How does a binder grip a surface where charged side chains crowd around hydrophobic ones? It has to cover the nonpolar parts while giving a partner to any charge it takes away from water. That is the problem posed by a site of helices and loops on a pyruvate/ketoisovalerate oxidoreductase catalytic domain-containing protein from Methanopyri. The binder is a nanobody, numbered sequentially along its chain.

Target: MIIAIVGGRGDGFTRVLRGLRCVLEEAGHDVGVLAMPQSTGGVGRKRPDSYSWDADVVIATTDRCSACDVALILSKHGSCVNAPEAVFDSDNPTFSGFEPPERWVPVPCRRVASEARAPVVPGLVLLGALCALKDLCSPDDIEKGLVEAEGPVGAVSARAALAGWEYVRGRI

Starting nanobody: EVQLQASGGGLVQAGGSLRLSCAASRSISSMTSIGWYRQAPGKQRELVASIIGSSFILYPDSVKGRFAISRDNAENTVYLQMNSLKPEDTAVYYCNTYMGRREWFWGQGTQVTVSS

Predicted complex (target, then binder):
């Protein structure tokens, strides 16, 4: 399965990526991360071909998501959103007036996080929403995985993700 | 297969209280989530209270501080204590469980009517 994380600077992309990897590993997935540089700086350095394509879940960034199974969309800044399914932050102003494809699930991340008393990065709500949409993990995996990713602060992040998980579960 | 039996609805005056019960045909300790939803005429079904995983409880702002969800694993029963009831709380209340793997079950609804 290829999961695309789509967003721009300031969307909390790195925190969401780390959290999602830890949650999926807690759930027992063999997780590969395919991150692409957003800026090239003009001088590319060849890396060894150490990408893990034999993983059962691959998390890809914007530049490599021309074909993905599902997207986690933090803001409508990304251009490569050809995903059959997605979760997106409908409270993000970049989606104002947006008509989503039928299988894209709008998640009001600010409202959901506030109700969970977890006013953290909206992408953590989407992390839980994605896990419910694709049946990727249990609530226990979310709690353990976010504590692994963030230490004790991860308990607040887990509340946001669990609320996102319940939001999608209650609507599918 | 899980069967859920909701009861305890009725007519109550504003400011009053009701306690809803949902009896499950199987152990509720194995459920990944269990909770209460409501639907008023002409409105979408909405979450009222949920127990997620082992101990996380979620309320929407509309009921927070007025409603309390609890469970009795020995009796396989989930409760919703509803206090300070408002006419806006008038709806059919449903209990629901999620077993994981897209297996979810709905109880038959119980009517709650709050008169002004």

Nothing here is measured: all structures and outcomes are computed predictions. Each trial modifies the best design so far and is compared with it. Substitutions are always in the binder.

Q: Are I52->T and N96->D together harmful or helpful to the complex?

A: Very harmful, the prediction says. I52 in CDR2 rests against target P139, L162, W165 and E166, while N96 in CDR3 hydrogen bonds to target R169. The variant has no reliable placement, so its contacts are unknown. Threonine may be too small and polar for that largely hydrophobic patch, though the aspartate could share the blame. The starting design stays.

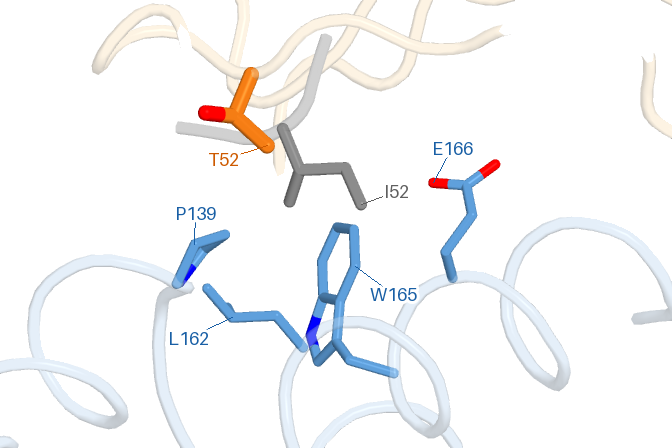
I52->T laid onto the earlier pose near target P139, L162, W165 and E166, with the old side chain gray, the new one orange and target residues blue. These views use one predicted model apiece and draw its polar contacts as dashes; the discussion ignores those that don't recur across predictions.

Q: Judge the variant with F56->Y and Y98->D: does predicted binding drop?

A: Yes, it drops. Tyrosine at 56 in CDR2 lies against target R159 and L162, as phenylalanine does. Aspartate at 98 in CDR3 still touches target W165 and R169, and binder R101 gains a backbone hydrogen bond to target D135. The contacts do not explain the decline, although a small carboxylate plausibly covers tryptophan less well than a ring. Neither substitution is kept.

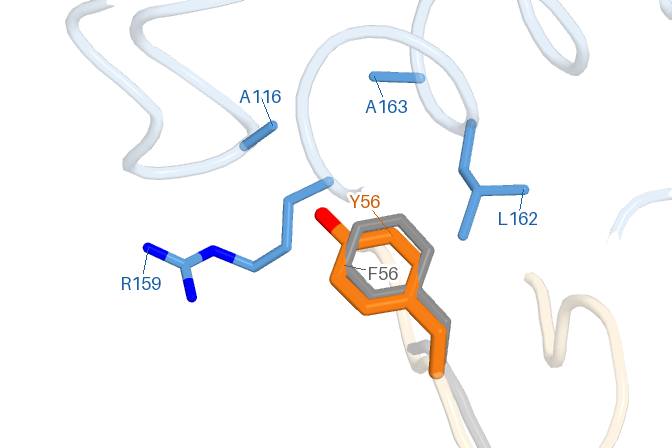
F56->Y beside target A116, R159, L162 and A163.

Q: If a variant with S33->T and I52->S were built, would it beat the best design so far?

A: Probably not; it is predicted to fall far short. S33 in CDR1 hydrogen bonds to target R169, and I52 covers the patch around target P139 and L162. No dependable complex emerges, and the pair is dropped. A second small hydroxyl residue at 52 suggests that nonpolar bulk matters there, but threonine might also crowd position 33.

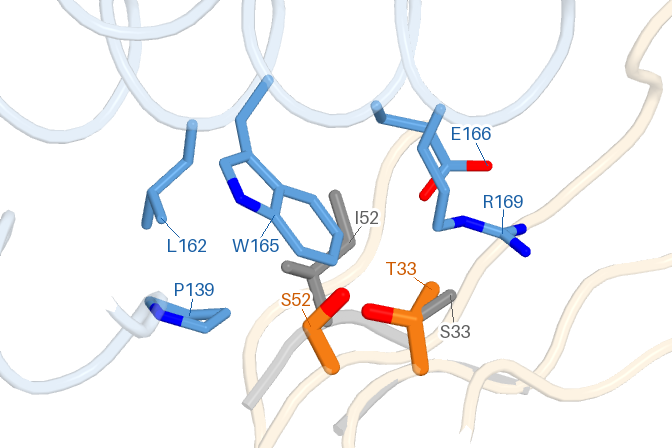
I52->S and S33->T laid onto the earlier pose, with target P139, L162, W165, E166 and R169.

Q: Do S50->P and R102->G compromise recognition of the target?

A: Yes, predicted recognition is severely compromised. S50, at the start of CDR2, touches target E166, and R102 in CDR3 hydrogen bonds to the backbone of target L133. The variant's position is too uncertain to read. Proline lacks a backbone NH and may distort the strand at 50, but the two effects cannot be separated. Both are discarded.

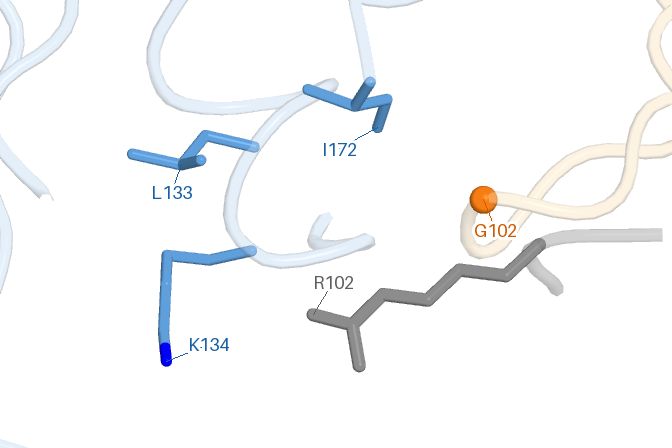
R102->G laid onto the earlier pose near target L133, K134 and I172.

Q: Is S54->A with F56->L an upgrade for binding?

A: No, it is a large predicted downgrade. Both sit in CDR2, where S54 has no lasting target contact and F56 lies against target R159 and L162. The variant finds no convincing fit and is set aside. Leucine remains hydrophobic but lacks the flat face that a ring can offer arginine, which may be the cost.

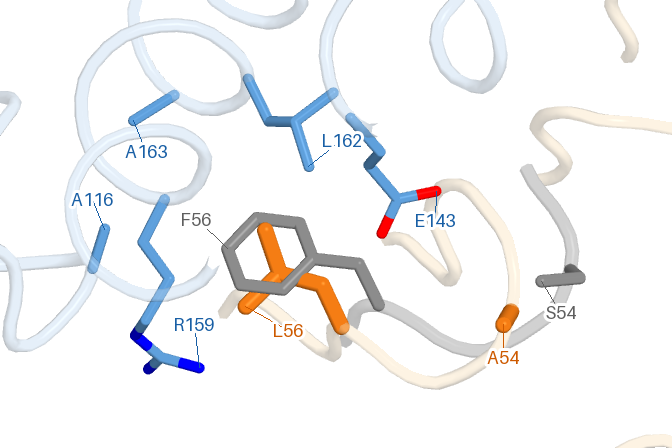
F56->L and S54->A with target A116, E143, R159, L162 and A163.

Q: How do S50->N and L58->I look for binding?

A: Very poor; modelled binding deteriorates sharply. S50 touches target E166, and L58 in CDR2 nestles against target A116, A163 and E166. No trustworthy arrangement is found for the variant. Asparagine adds bulk and isoleucine branches closer to the backbone, so either might spoil a close fit around the glutamate. Neither is retained.

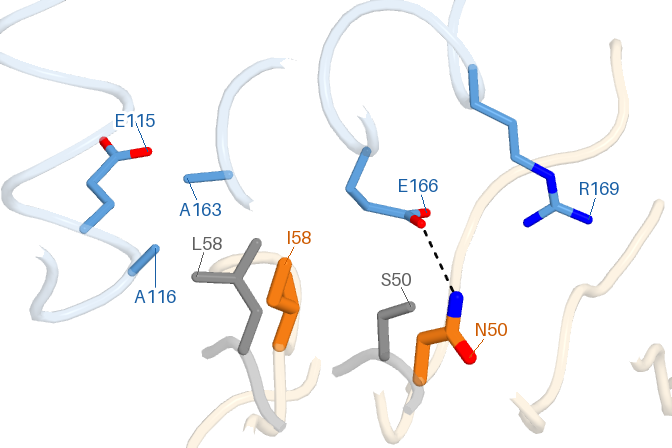
L58->I and S50->N near target E115, A116, A163, E166 and R169.

Q: Are S33->G and R101->L harmful or helpful to the complex?

A: Strongly harmful, as modelled. Glycine removes the side chain that bonds to target R169, while leucine replaces a CDR3 arginine that only grazes target D135. The variant cannot be placed with confidence. A looser CDR1 or a lost positive charge near the aspartate could be responsible. The starting design remains.

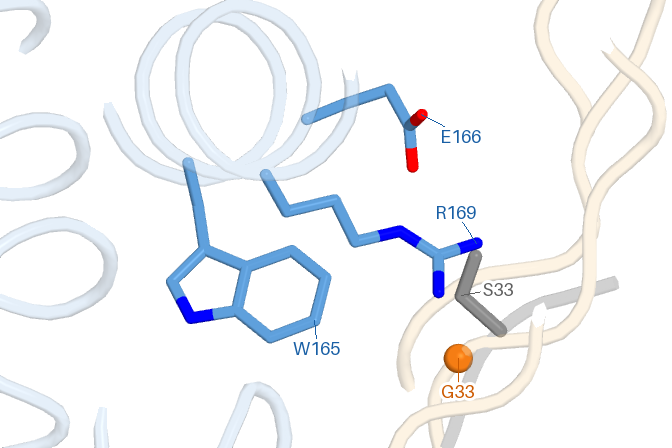
S33->G beside target W165, E166 and R169.

Q: Judge S33->G combined with Y98->Q: does predicted binding drop?

A: Yes, steeply. Position 33 again loses its side chain, and 98 loses the ring that rests on target W165 and R169. There is no reliable complex to inspect, and the pair is rejected. Glycine at 33 is common to this trial and the previous one, making it a suspect, though glutamine may also cover the tryptophan poorly.

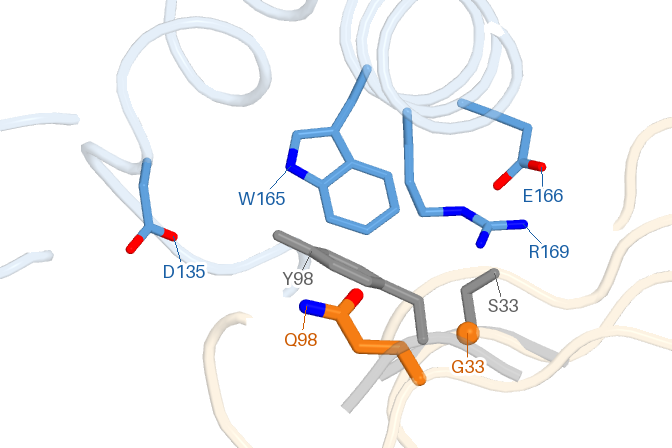
Y98->Q and S33->G laid onto the earlier pose, with target D135, W165, E166 and R169.

Q: Would a variant carrying T32->S and R101->P outbind the best design so far?

A: Most likely yes, by the prediction. Serine at 32 in CDR1 keeps threonine's contact with target P139, and proline at 101, like arginine, just brushes target D135. The changes appear elsewhere. Binder Y98 gains a hydrogen bond to the backbone of target C137, and binder R102 gains a backbone hydrogen bond to D135, while binder L58 loses contact with target A163. Proline may hold CDR3 in a useful shape. Both substitutions are carried forward.

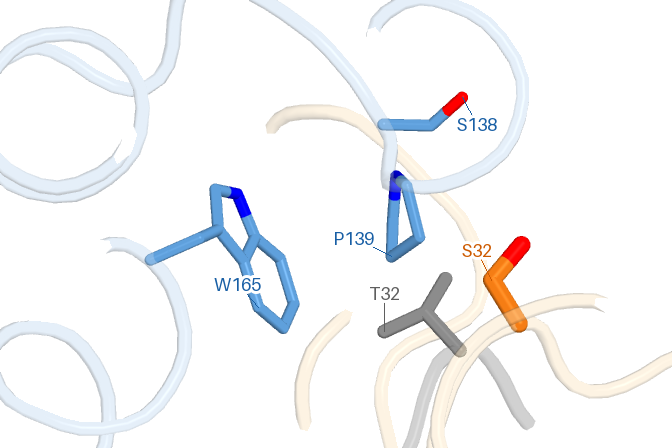
T32->S next to target S138, P139 and W165.

Q: Do F56->L and Y59->R compromise recognition?

A: Yes, badly, according to the prediction. F56 now contacts target A116 as well as R159 and L162, whereas Y59 in CDR2 hardly reaches target E115. Although arginine could in principle pair with that glutamate, the variant has no credible placement. Leucine at 56 has now fared badly with two different partners, which suggests that the ring matters. Neither is adopted.

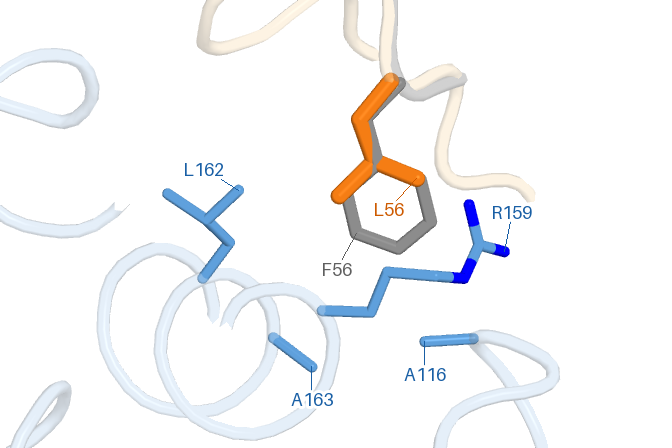
F56->L among target A116, R159, L162 and A163.

Q: Is S33->A with M99->K an upgrade for binding?

A: Yes, it is a predicted upgrade. In the best design so far, S33 touches target W165 and hydrogen bonds to target E166 and R169. Alanine keeps only the tryptophan contact, so those bonds appear dispensable, and a methyl group may suit the spot well. Binder I52 also regains contact with target L162. Neither methionine nor lysine at 99 in CDR3 has a steady contact, though lysine could complement the target's acidic residues from a distance. Both are kept.

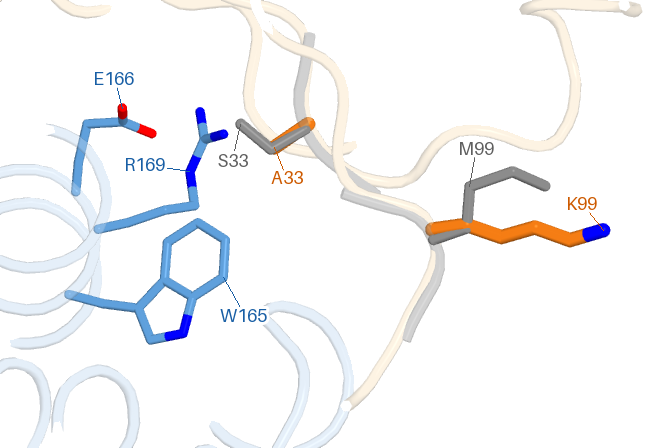
S33->A and M99->K, with target W165, E166 and R169.

Q: How do S32->T and Y59->A look for binding?

A: Unremarkable, with predicted binding about the same. Threonine at 32 meets target P139 just as serine does, and alanine at 59 stays on the fringe of target E115. Unless the effects cancel, neither the extra methyl group nor the tyrosine ring matters much. This hints that R101->P drives the gain seen alongside T32->S. The design keeps S32 and Y59.

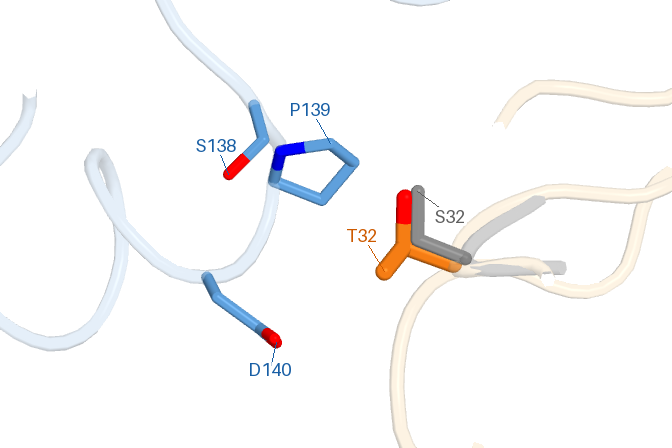
S32->T near target S138, P139 and D140.

Q: Are S30->R and W104->D harmful or helpful to the complex?

A: Helpful, in the prediction. W104 in CDR3 by now only skims target D135 and R169, whereas aspartate forms a salt bridge with R169. Position 30 in CDR1 has no stable contact before or after. Elsewhere, binder S32 gains a hydrogen bond to the backbone of target D140, binder Y98 gains one to D135, and binder P101 settles against target C137. Trading a loosely used ring for a charge pair is the likeliest explanation, although R30 may contribute. Both go forward.

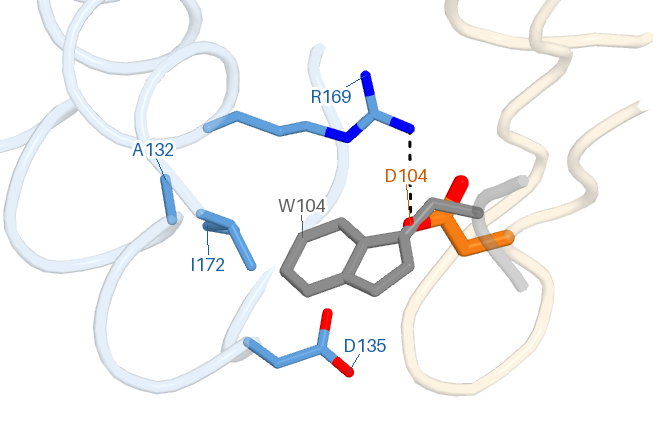
W104->D with target A132, D135, R169 and I172.

Q: Judge the variant with G100->Y and R102->V: does predicted binding drop?

A: Yes, it drops. Glycine at 100 in CDR3 scarcely touches target S138, while tyrosine spreads over the target loop from D135 to S138 and hydrogen bonds to the backbone of D135 and L136. However, valine at 102 loses the backbone bond to D135, and binder S32 and S54 lose hydrogen bonds to target D140 and E143, respectively. The new ring may gain its contacts by shifting the rest of the binder. The pair is not kept.

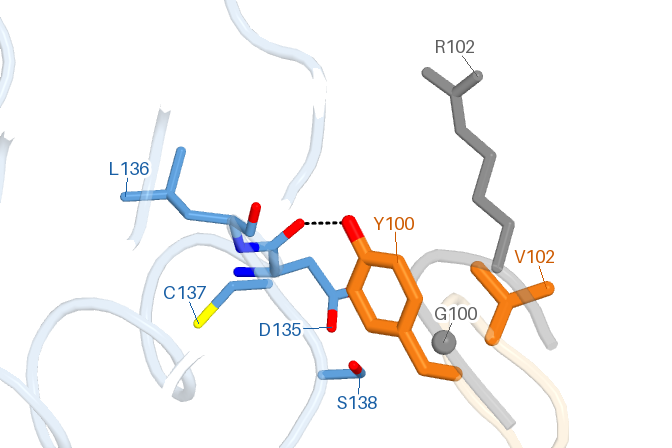
G100->Y and R102->V along target D135, L136, C137 and S138.

Q: If built, would a variant with L58->Y and Y98->L beat the best design so far?

A: Probably not; it is expected to trail by a wide margin. L58 fits against target A116 and E166. Y98 hydrogen bonds to target D135 and the C137 backbone while contacting S138, P139, W165 and R169. The variant's binding mode is unresolved. Leucine cannot supply those bonds, and tyrosine may be too large at 58. Both are dropped.

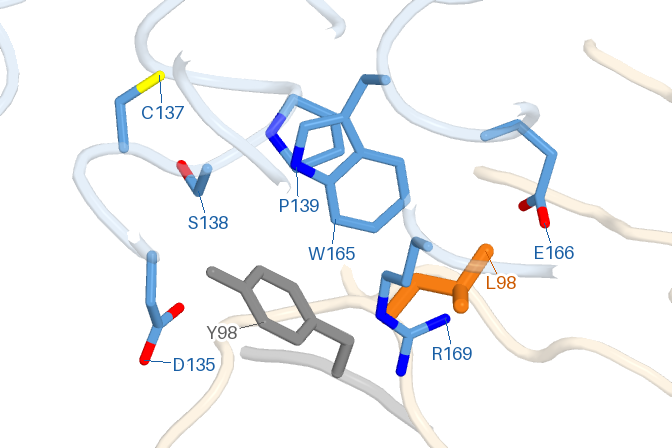
Y98->L laid onto the earlier pose among target D135, C137, S138, P139, W165, E166 and R169.

Q: Do G100->R and R102->G compromise recognition?

A: No, predicted recognition improves. Arginine at 100 remains at the margin of target S138. Glycine at 102 preserves the bond to target D135, which uses the binder's backbone, and binder P101 gains contact with target L136. Glycine may let the loop turn more comfortably, though the contacts give no firm explanation. The result also casts suspicion on proline in the earlier S50->P and R102->G pair. Both new substitutions are retained.

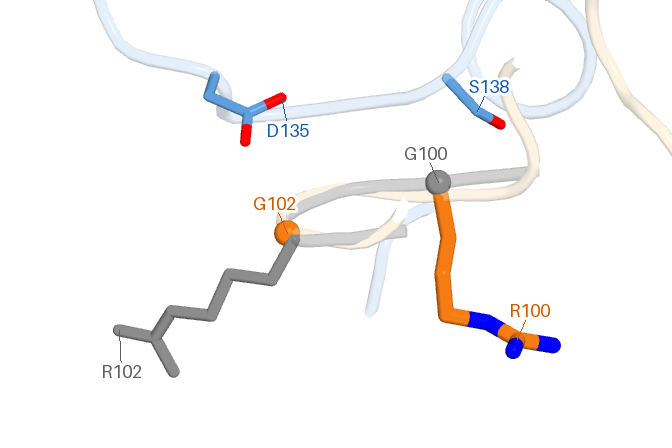
R102->G and G100->R near target D135 and S138.

Q: Is S32->G with K99->G an upgrade for binding?

A: No, it is a major predicted downgrade. S32 rests on target P139 and hydrogen bonds to both the side chain and backbone of target D140. Glycine loses those bonds and only grazes P139. Position 99 stays marginal to target S138, but binder P101 loses its contact with target L136. The missing hydroxyl and a floppier CDR3 may both contribute. Neither is kept.

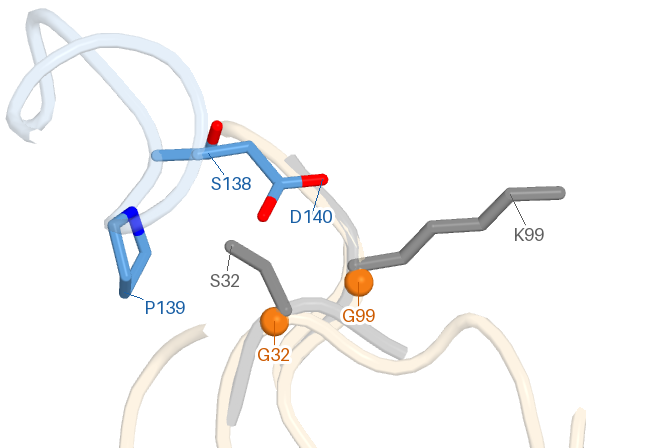
S32->G and K99->G beside target S138, P139 and D140.

The overall best design carries S30->R, T32->S, S33->A, M99->K, G100->R, R101->P, R102->G and W104->D. It has a confidently modelled interface and is predicted to bind far better than the starting nanobody.

Final nanobody: EVQLQASGGGLVQAGGSLRLSCAASRSISRMSAIGWYRQAPGKQRELVASIIGSSFILYPDSVKGRFAISRDNAENTVYLQMNSLKPEDTAVYYCNTYKRPGEDFWGQGTQVTVSS

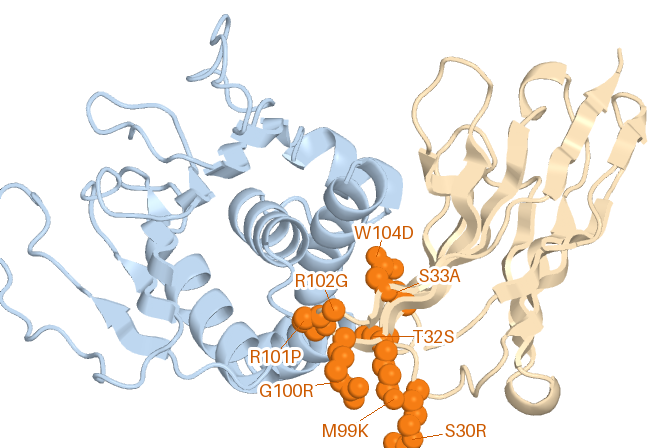
The final complex, with the target pale blue, the binder pale orange and side chains that differ from the start as orange spheres.

The predictions favor a hydrophobic core bordered by matched polar groups, with the caution that every substitution is tested in a pair. On the binder, they favor isoleucine at 52 against target P139 and L162, an aromatic ring at 56 against R159, leucine at 58 against A116, and alanine at 33 against W165. Tyrosine at 98 both covers W165 and hydrogen bonds to the neighboring target loop.

Target R169 is met by binder Y37, N96 and D104, with framework Y37 also bonding to target E166. Serines at binder positions 32 and 54 serve target D140 and E143, while binder P101 and G102 fit along the target loop from D135 to C137.

The predictions argue against small polar residues at 52, leucine at 56, glycine at 32 or 33, and replacing Y98 or S50. They also discourage bulk that gains contacts in one loop at the expense of hydrogen bonds in the others.